# Side-chain swaps in a nanobody against a DUF3253 protein

The target is a DUF3253 domain-containing protein from Devosiaceae, possibly a single domain of it: MRKPNQTERNALAMVKRCGGSYCPSQDACAEPFIMDTLNGLVRKKYLSVSAEDGAPPMFKLTAYGEREAVNG

The starting nanobody, numbered sequentially along its chain: QVQLVESGGGSVQAGGSLRLSCAASGSVDSIDYMGWFRQAPGKEREGVAALRTDDGSTYYANSVKGRFTVSLDNAKNTVYLQMNSLKPEDTALYYCAAIVFGSPSSPKPGVIVYWGQGTQVTVSA

Here is the predicted structure of the unmutated complex.
């Protein structure tokens, strides 16, 4: 598992400050740029993502993400 | 706190070019992305182009790929948007934005977005 870069660590810390889950639709005007970082963290398995039809995606810390958010 | 000042907007005919500038000041070291959004009358604000400050990676909306180029001058903390082959559909108020995720020591949840006041771009047929 490749370690997150500084931008990715900042994003993990943000998800942790949100209680371990973050929904980008709350910041819709910034969503495209935020989504790029969050999707990268999903590919690296620091986050998981789920979405229902008609709902914005929800990003959640994984066990790996929890450890990196604390270390970061 | 981050402050952003845009310049370079104006009116051009279709096929023309403009270059927008956005100078950042204040807590500039905390910025994770700098970029450009636009909002046409009656439409939602949309992302146009952005640059990740840590490695220089760039991102573009599909509607502007190949025509617009975002770049950063780190020494001046200034992001640029070079707009070529402009179309009437590009007419909008263009906003510079600085996106901050924060650090583990920050008390605020969520993402912070700092906005400039916007610069108008008008493209005539």
């Amino acid at each position: 598992m490749r370690k997150p870069n500084q931008t990715e660590r900042n994003a993990l810390a943000m998800v942790k400050r949100c209680g371990g889950s973050y929904c980008p639709s709350q910041d819709a005007c910034a969503e495209p740029f935020i989504m790029d970082t969050l999707n990268g963290l999903v590919r690296k398995k620091y986050l998981s993502v789920s979405a229902e039809d008609g709902a914005p995606p929800m990003f959640k810390l994984t066990a790996y993400g929890e450890r990196e958010a604390v270390n970061g | 706190q981050v402050q952003l000042v845009e310049s370079g907007g104006g009116s051009v005919q279709a096929g023309g070019s403009l270059r927008l500038s956005c100078a950042a000041s204040g807590s500039v070291d905390s910025i994770d992305y700098m970029g450009w959004f636009r909002q046409a009358p009656g439409k939602e604000r949309e992302g146009v182009a952005a640059l990740r400050t840590d490695d220089g990676s760039t991102y573009y909306a599909n509607s502007v790929k190949g025509r617009f180029t975002v770049s950063l001058d780190n020494a001046k903390n200034t992001v640029y948007l070079q707009m070529n082959s402009l179309k009437p559909e590009d007419t909008a108020l263009y906003y510079c934005a600085a996106i901050v995720f924060g650090s583990p020591s920050s008390p605020k949840p969520g993402v912070i977005v700092y906005w400039g006041q916007g610069t108008q771009v008008t493209v005539s047929a």

Nothing here is measured; every structure and every effect on binding is a model's prediction.

Step 1. With Y59→H/S106→L, the modelled complex seems just as tightly bound as the starting design, which remains the current lead. The swaps put a smaller, more polar ring in CDR2 and a greasy side chain in CDR3. Neither design settles into a reliable pose, so there are no contacts to compare.

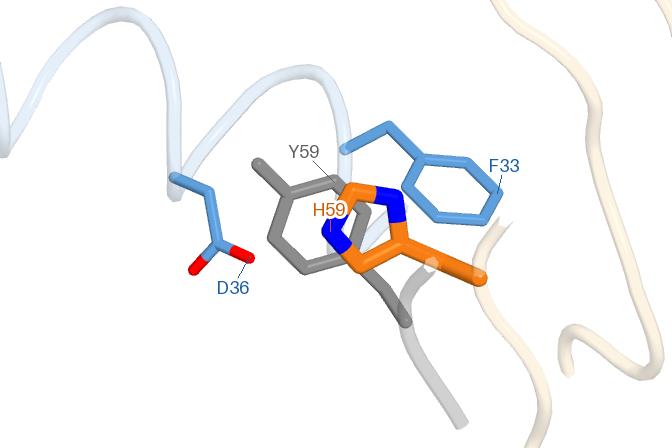
Y59→H with target F33 and D36, showing the old side chain in gray, the new one in orange and target residues in blue. Each close-up shows one of several predicted models, with close polar atoms joined by dashes; some don't hold up in repeat predictions, and the text doesn't count them.

Step 2. For Y33→N/Y59→L, the predicted change in binding is negligible, and the lead stays. Aromatic rings give way to a small amide in CDR1 and an aliphatic chain in CDR2. The pose is still uncertain, so the tie says little about either position.

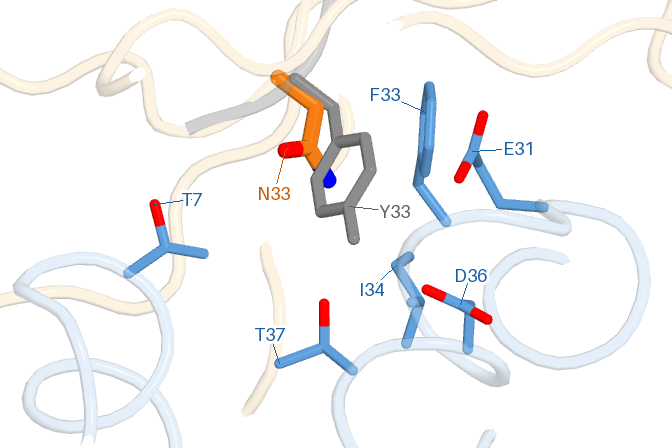
Y33→N with target T7, E31, F33, I34, D36 and T37.

Step 3. Next comes Y59→A/F101→G. Predicted affinity worsens, and the pair is dropped. Stripping rings from CDR2 and CDR3 removes surface that could be buried, and glycine loosens the backbone, but neither swap can be singled out.

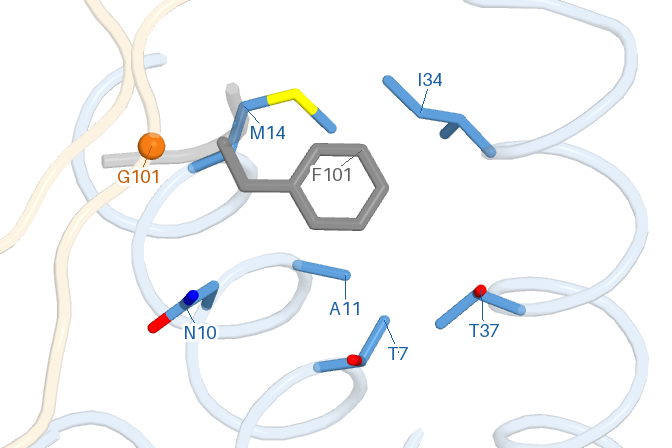
F101→G with target T7, N10, A11, M14, I34 and T37.

Step 4. For the binder carrying A50→E, predicted association is on par with the current lead, which stays. An acid replaces a methyl group at the base of CDR2, and the pose remains unresolved.

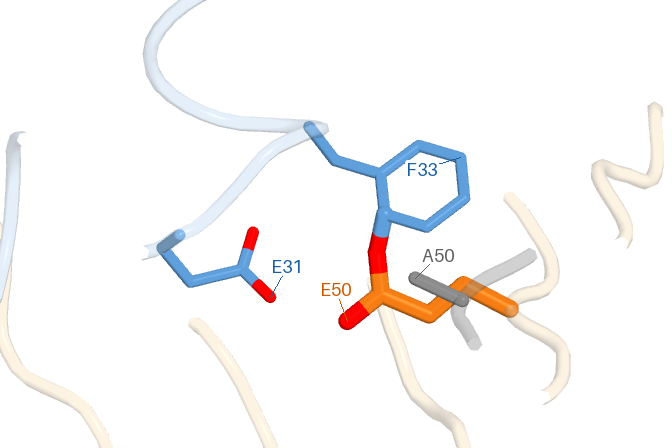
A50→E with target E31 and F33.

Step 5. The I99→R variant is predicted to bind less avidly than the current lead and is set aside. A long, charged chain replaces a compact hydrophobic one early in CDR3. Charge is costly to bury, though no trustworthy pose confirms that explanation.

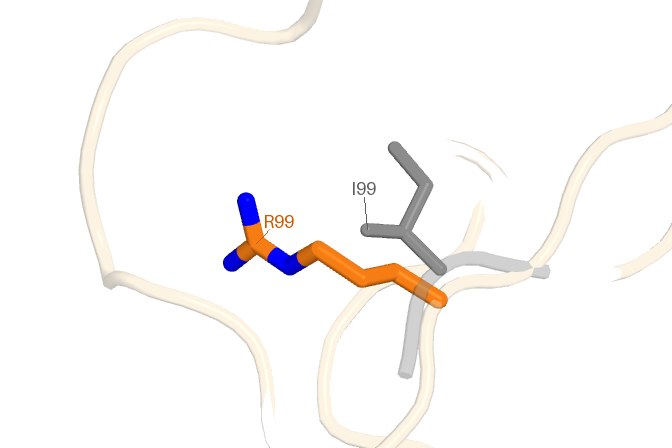
I99→R, with the old binder laid onto the new pose and no target residue close enough to draw.

Step 6. A50→S makes no real difference to computed complex formation and is not kept. Like the acid before it, the small hydroxyl leaves the binder without a well-defined placement.

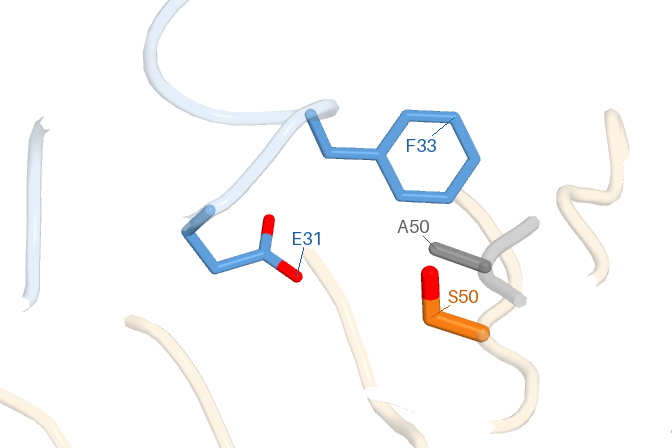
A50→S with target E31 and F33.

Step 7. With I99→Q, the modelled complex seems just as tightly bound, and the lead stays. Neutral glutamine is tolerated where arginine is not, which may implicate charge or length rather than polarity. The pose is too uncertain to say more.

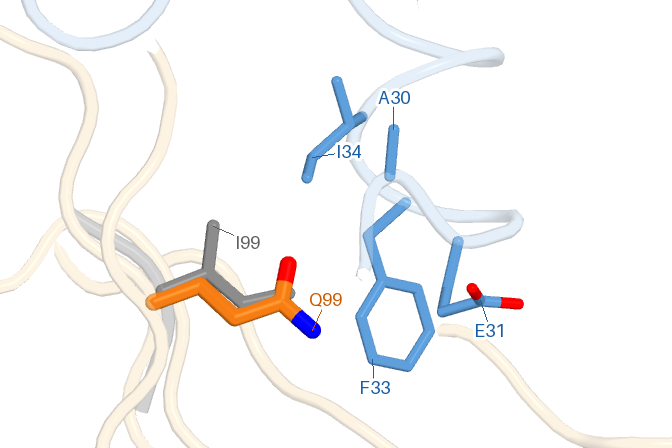
I99→Q with target A30, E31, F33 and I34.

Step 8. For Y33→R, the predicted change in binding is a decrease, so the tyrosine stays. Arginine exchanges an aromatic ring for a flexible, charged chain, but no dependable contacts explain the loss.

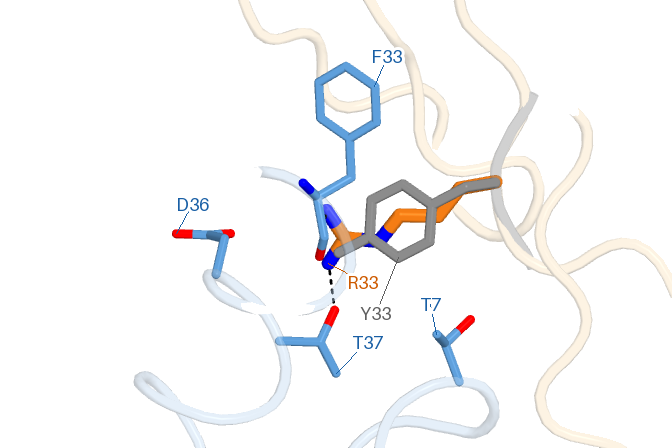
Y33→R with target T7, F33, D36 and T37.

Step 9. Next comes Y59→I. Predicted affinity improves greatly, and this becomes the current lead. The binder now has a credible pose, with its I59 resting against F33 on a target helix. A compact, β-branched hydrocarbon plausibly fits that ring better than tyrosine does. Leucine brings no such gain in step 2, so shape may matter, although Y33→N clouds that comparison.

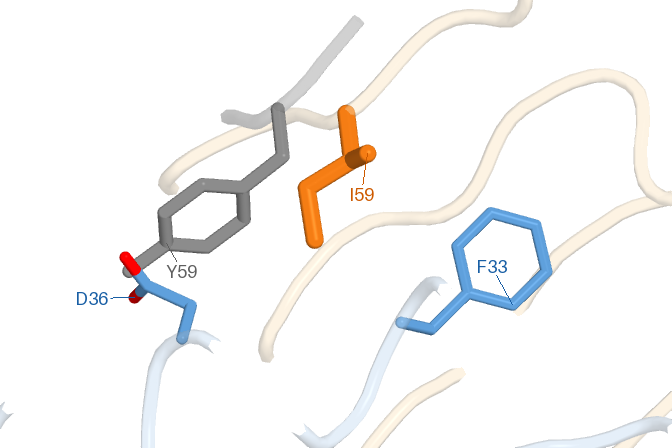
Y59→I with target F33 and D36.

Step 10. For the binder carrying Y33→A/S103→P, predicted association is strongly disfavored relative to the current lead, and the pair is dropped. Binder Y33 lies against target F33 and I34 and hydrogen-bonds to the target's F33 backbone and T37; alanine keeps only the F33 packing. In CDR3, proline loses the backbone hydrogen bond from S103 to target R17. Binder F37 and A50 also leave target F33, while new contacts form elsewhere, suggesting a shifted pose. Either swap could be responsible.

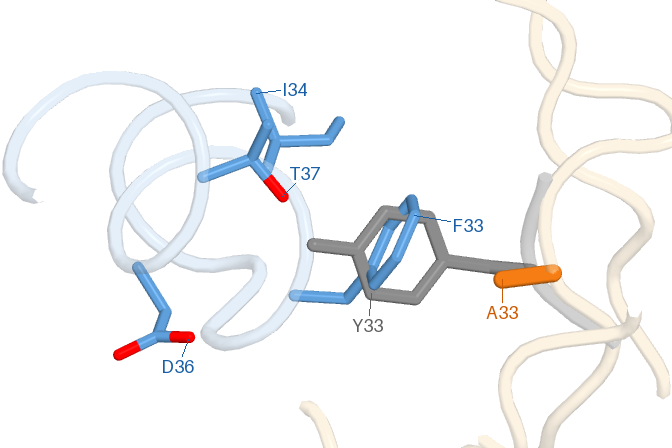
Y33→A with target F33, I34, D36 and T37.

Step 11. The F101→Y/P109→L variant is predicted to bind less avidly than the current lead and is set aside. Binder F101 nestles among target T7, N10, A11, M14, I34 and T37. Tyrosine loses T7 and T37, perhaps because its hydroxyl fits poorly there. Further along CDR3, P109 sits against target C18, which leucine only grazes. Binder V111 gains contact with target I34, evidently too little to compensate.

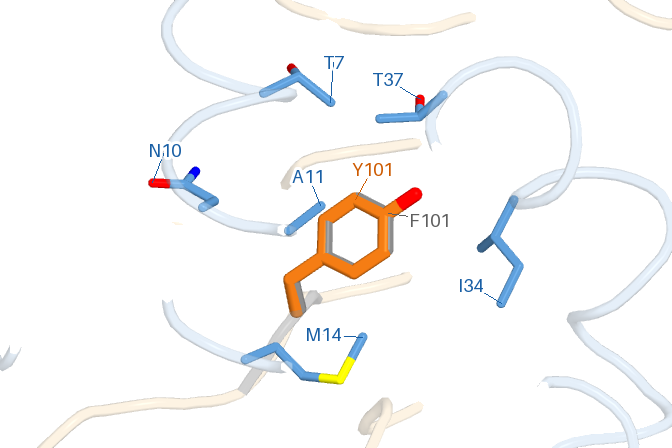
F101→Y with target T7, N10, A11, M14, I34 and T37.

Step 12. P104→E/P109→Y makes no real difference to computed complex formation, so the lead stays. Binder P104 merely brushes target R17, and glutamate finds no lasting partner despite that nearby positive charge. Position 109 trades packing on target C18 for a backbone hydrogen bond to target Q26.

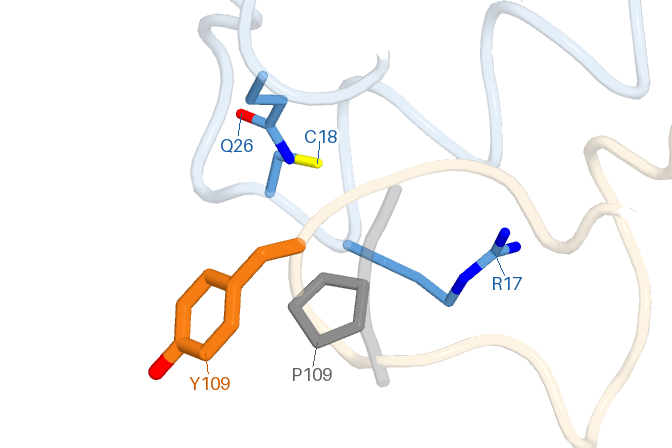
P109→Y with target R17, C18 and Q26.

Step 13. With G102→L/S103→I, the modelled complex seems just as tightly bound, and neither swap is kept. Binder G102 only skims target N10 and R17, whereas leucine leans on target A13. Isoleucine preserves the backbone hydrogen bond to target R17. Binder D32 loses its packing on target T7, and binder R52 its bond to target N5, possibly cancelling the gain.

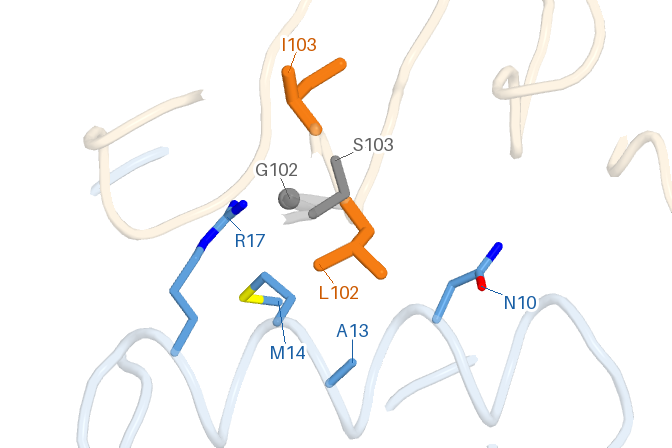
G102→L/S103→I with target N10, A13, M14 and R17.

Step 14. For P104→G/P109→Y, the predicted change in binding is an increase, giving a new lead that also retains I59. The swapped positions keep their old contacts, 104 brushing target R17 and 109 lying against target C18. The gains appear elsewhere: binder S106 packs against target R17, binder K108 bonds to it through the backbone, and binder Y33 bonds to target D36, although binder R52 releases target N5. Step 12 differs only at 104, so glycine beats glutamate alongside Y109, perhaps by letting CDR3 bend around the arginine.

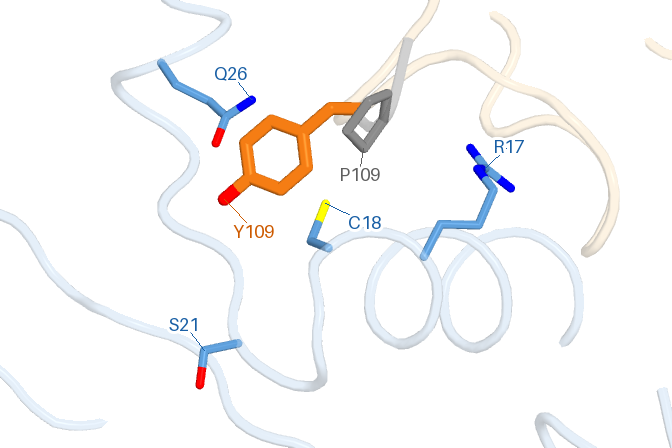
P109→Y with target R17, C18, S21 and Q26.

Step 15. Next comes D32→T/Y109→L. Predicted affinity worsens, and the pair is dropped. In CDR1, threonine keeps the aspartate's packing on target T7 but not its hydrogen bond to target N10. Leucine holds target C18 and adds a backbone bond to target Q26. Binder Y33 loses target D36, and binder R52 loses target T7. The missing polar contacts may explain the decline, but L109 also appears in the loss at step 11, so blame stays unassigned.

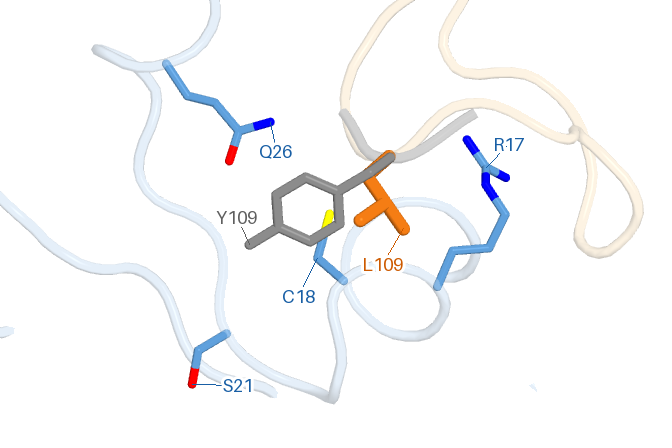
Y109→L with target R17, C18, S21 and Q26.

Step 16. For the binder carrying G110→P, predicted association is strongly disfavored relative to the current lead, so glycine stays. This CDR3 glycine lightly contacts target M14, R17, C18, Y22, Q26 and D27, while proline presses on M14, C18 and Y22. That looks like progress, and binder D32 and D54 gain contacts too. However, binder F101 loses target M14, binder Y33 loses target I34, and binder R52 loses its bond to target T37. The rigid ring probably pushes these better anchors out of place.

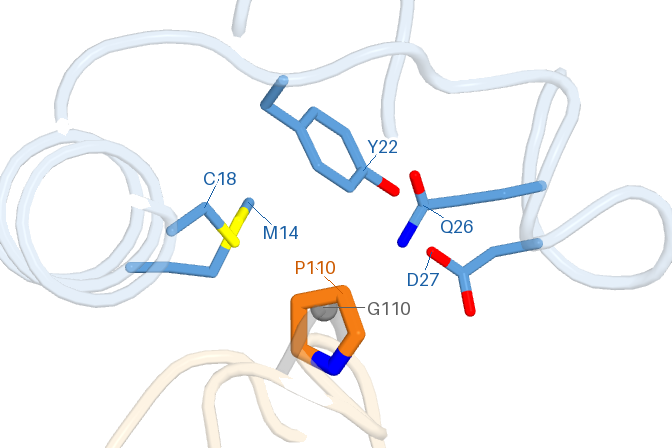
G110→P with target M14, C18, Y22, Q26 and D27.

Step 17. The D32→P variant is predicted to bind far less avidly than the current lead and is set aside. Proline gives up the hydrogen bond to target N10 and hardly reaches target T7. Binder R52 and F101 also slip off T7, and binder Y33 loses target D36. Threonine forfeits the N10 bond too, so that bond likely matters, and proline may additionally distort CDR1.

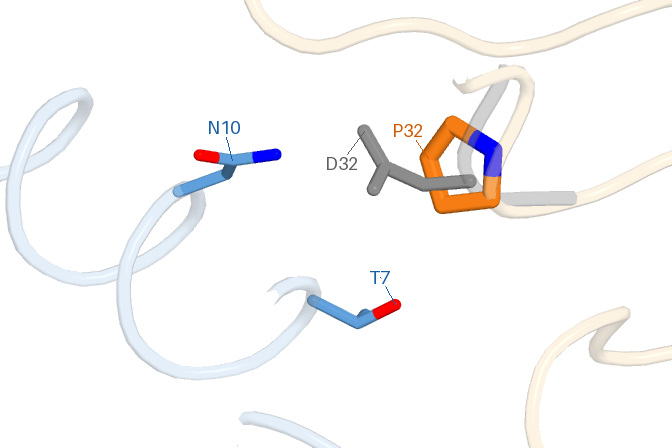
D32→P with target T7 and N10.

Step 18. D54→L/S103→R brings a gain in computed complex formation and becomes the current lead. In CDR2, the aspartate's hydrogen bonds to target N5 and T7 give way to leucine packing on N5 and Q6, where a target helix begins. R103 reaches along that helix, bonding to N10 and lying against N10 and A13, as its long stem and polar tip allow. Backbone bonds from binder 101 and 103 to target R17 disappear, but binder G104 forms one. Binder D32 and S106 lose some packing. The credit belongs to the pair.

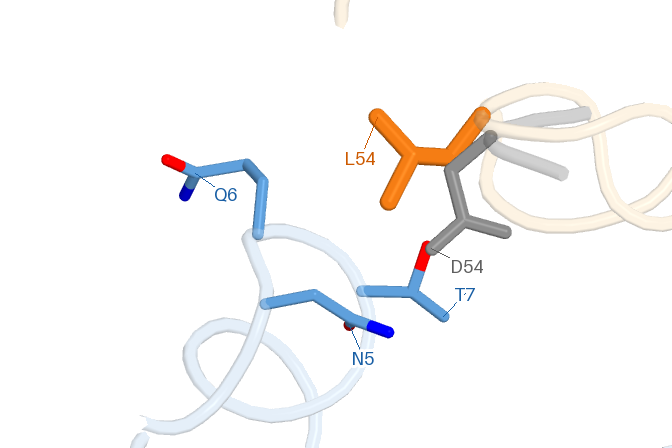
D54→L with target N5, Q6 and T7.

The best design overall carries D54→L/Y59→I/S103→R/P104→G/P109→Y and is predicted to bind far better than the start, with a well-defined interface: QVQLVESGGGSVQAGGSLRLSCAASGSVDSIDYMGWFRQAPGKEREGVAALRTLDGSTIYANSVKGRFTVSLDNAKNTVYLQMNSLKPEDTALYYCAAIVFGRGSSPKYGVIVYWGQGTQVTVSA

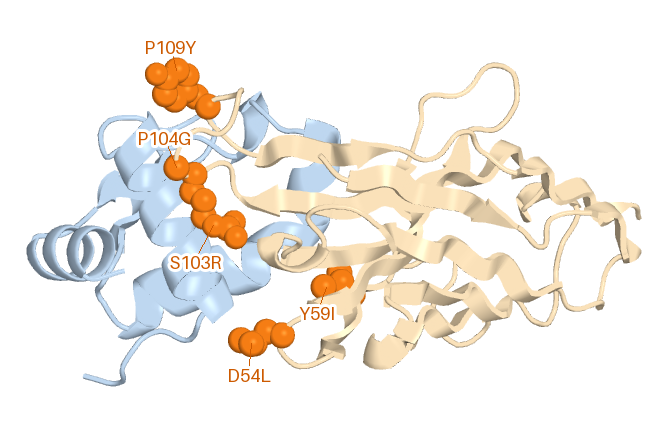
The whole final complex, with the target in pale blue, the binder in pale orange and side chains that differ from the start as orange spheres.

The predictions favor a binder that surrounds target F33 with hydrophobic side chains: isoleucine at 59, the clearest single gain, supported by Y33, A50, I99 and framework F37. Binder Y33 offers both a ring for packing and a hydroxyl for the target's D36 and T37, which binder R52 also engages through a salt bridge and a hydrogen bond. Phenylalanine at binder 101 suits the patch around target A11, M14 and I34.

Around this core, the predictions favor polar partners for target N10, here D32 and R103, with L54 covering target N5 and Q6. CDR3 does best with glycine at 104 and 110, holding target R17 through backbone bonds from G104, S106 and K108. Binder Y109 covers target R17 and C18, and binder K108 pairs with target D27.

The predictions argue against proline at binder 32 or 110 and, on less certain poses, arginine at 33 or 99. Shrinking binder Y33 or F101 looks risky, though it is tested only in paired swaps. Extra local contact is a poor bargain when it dislodges these anchors.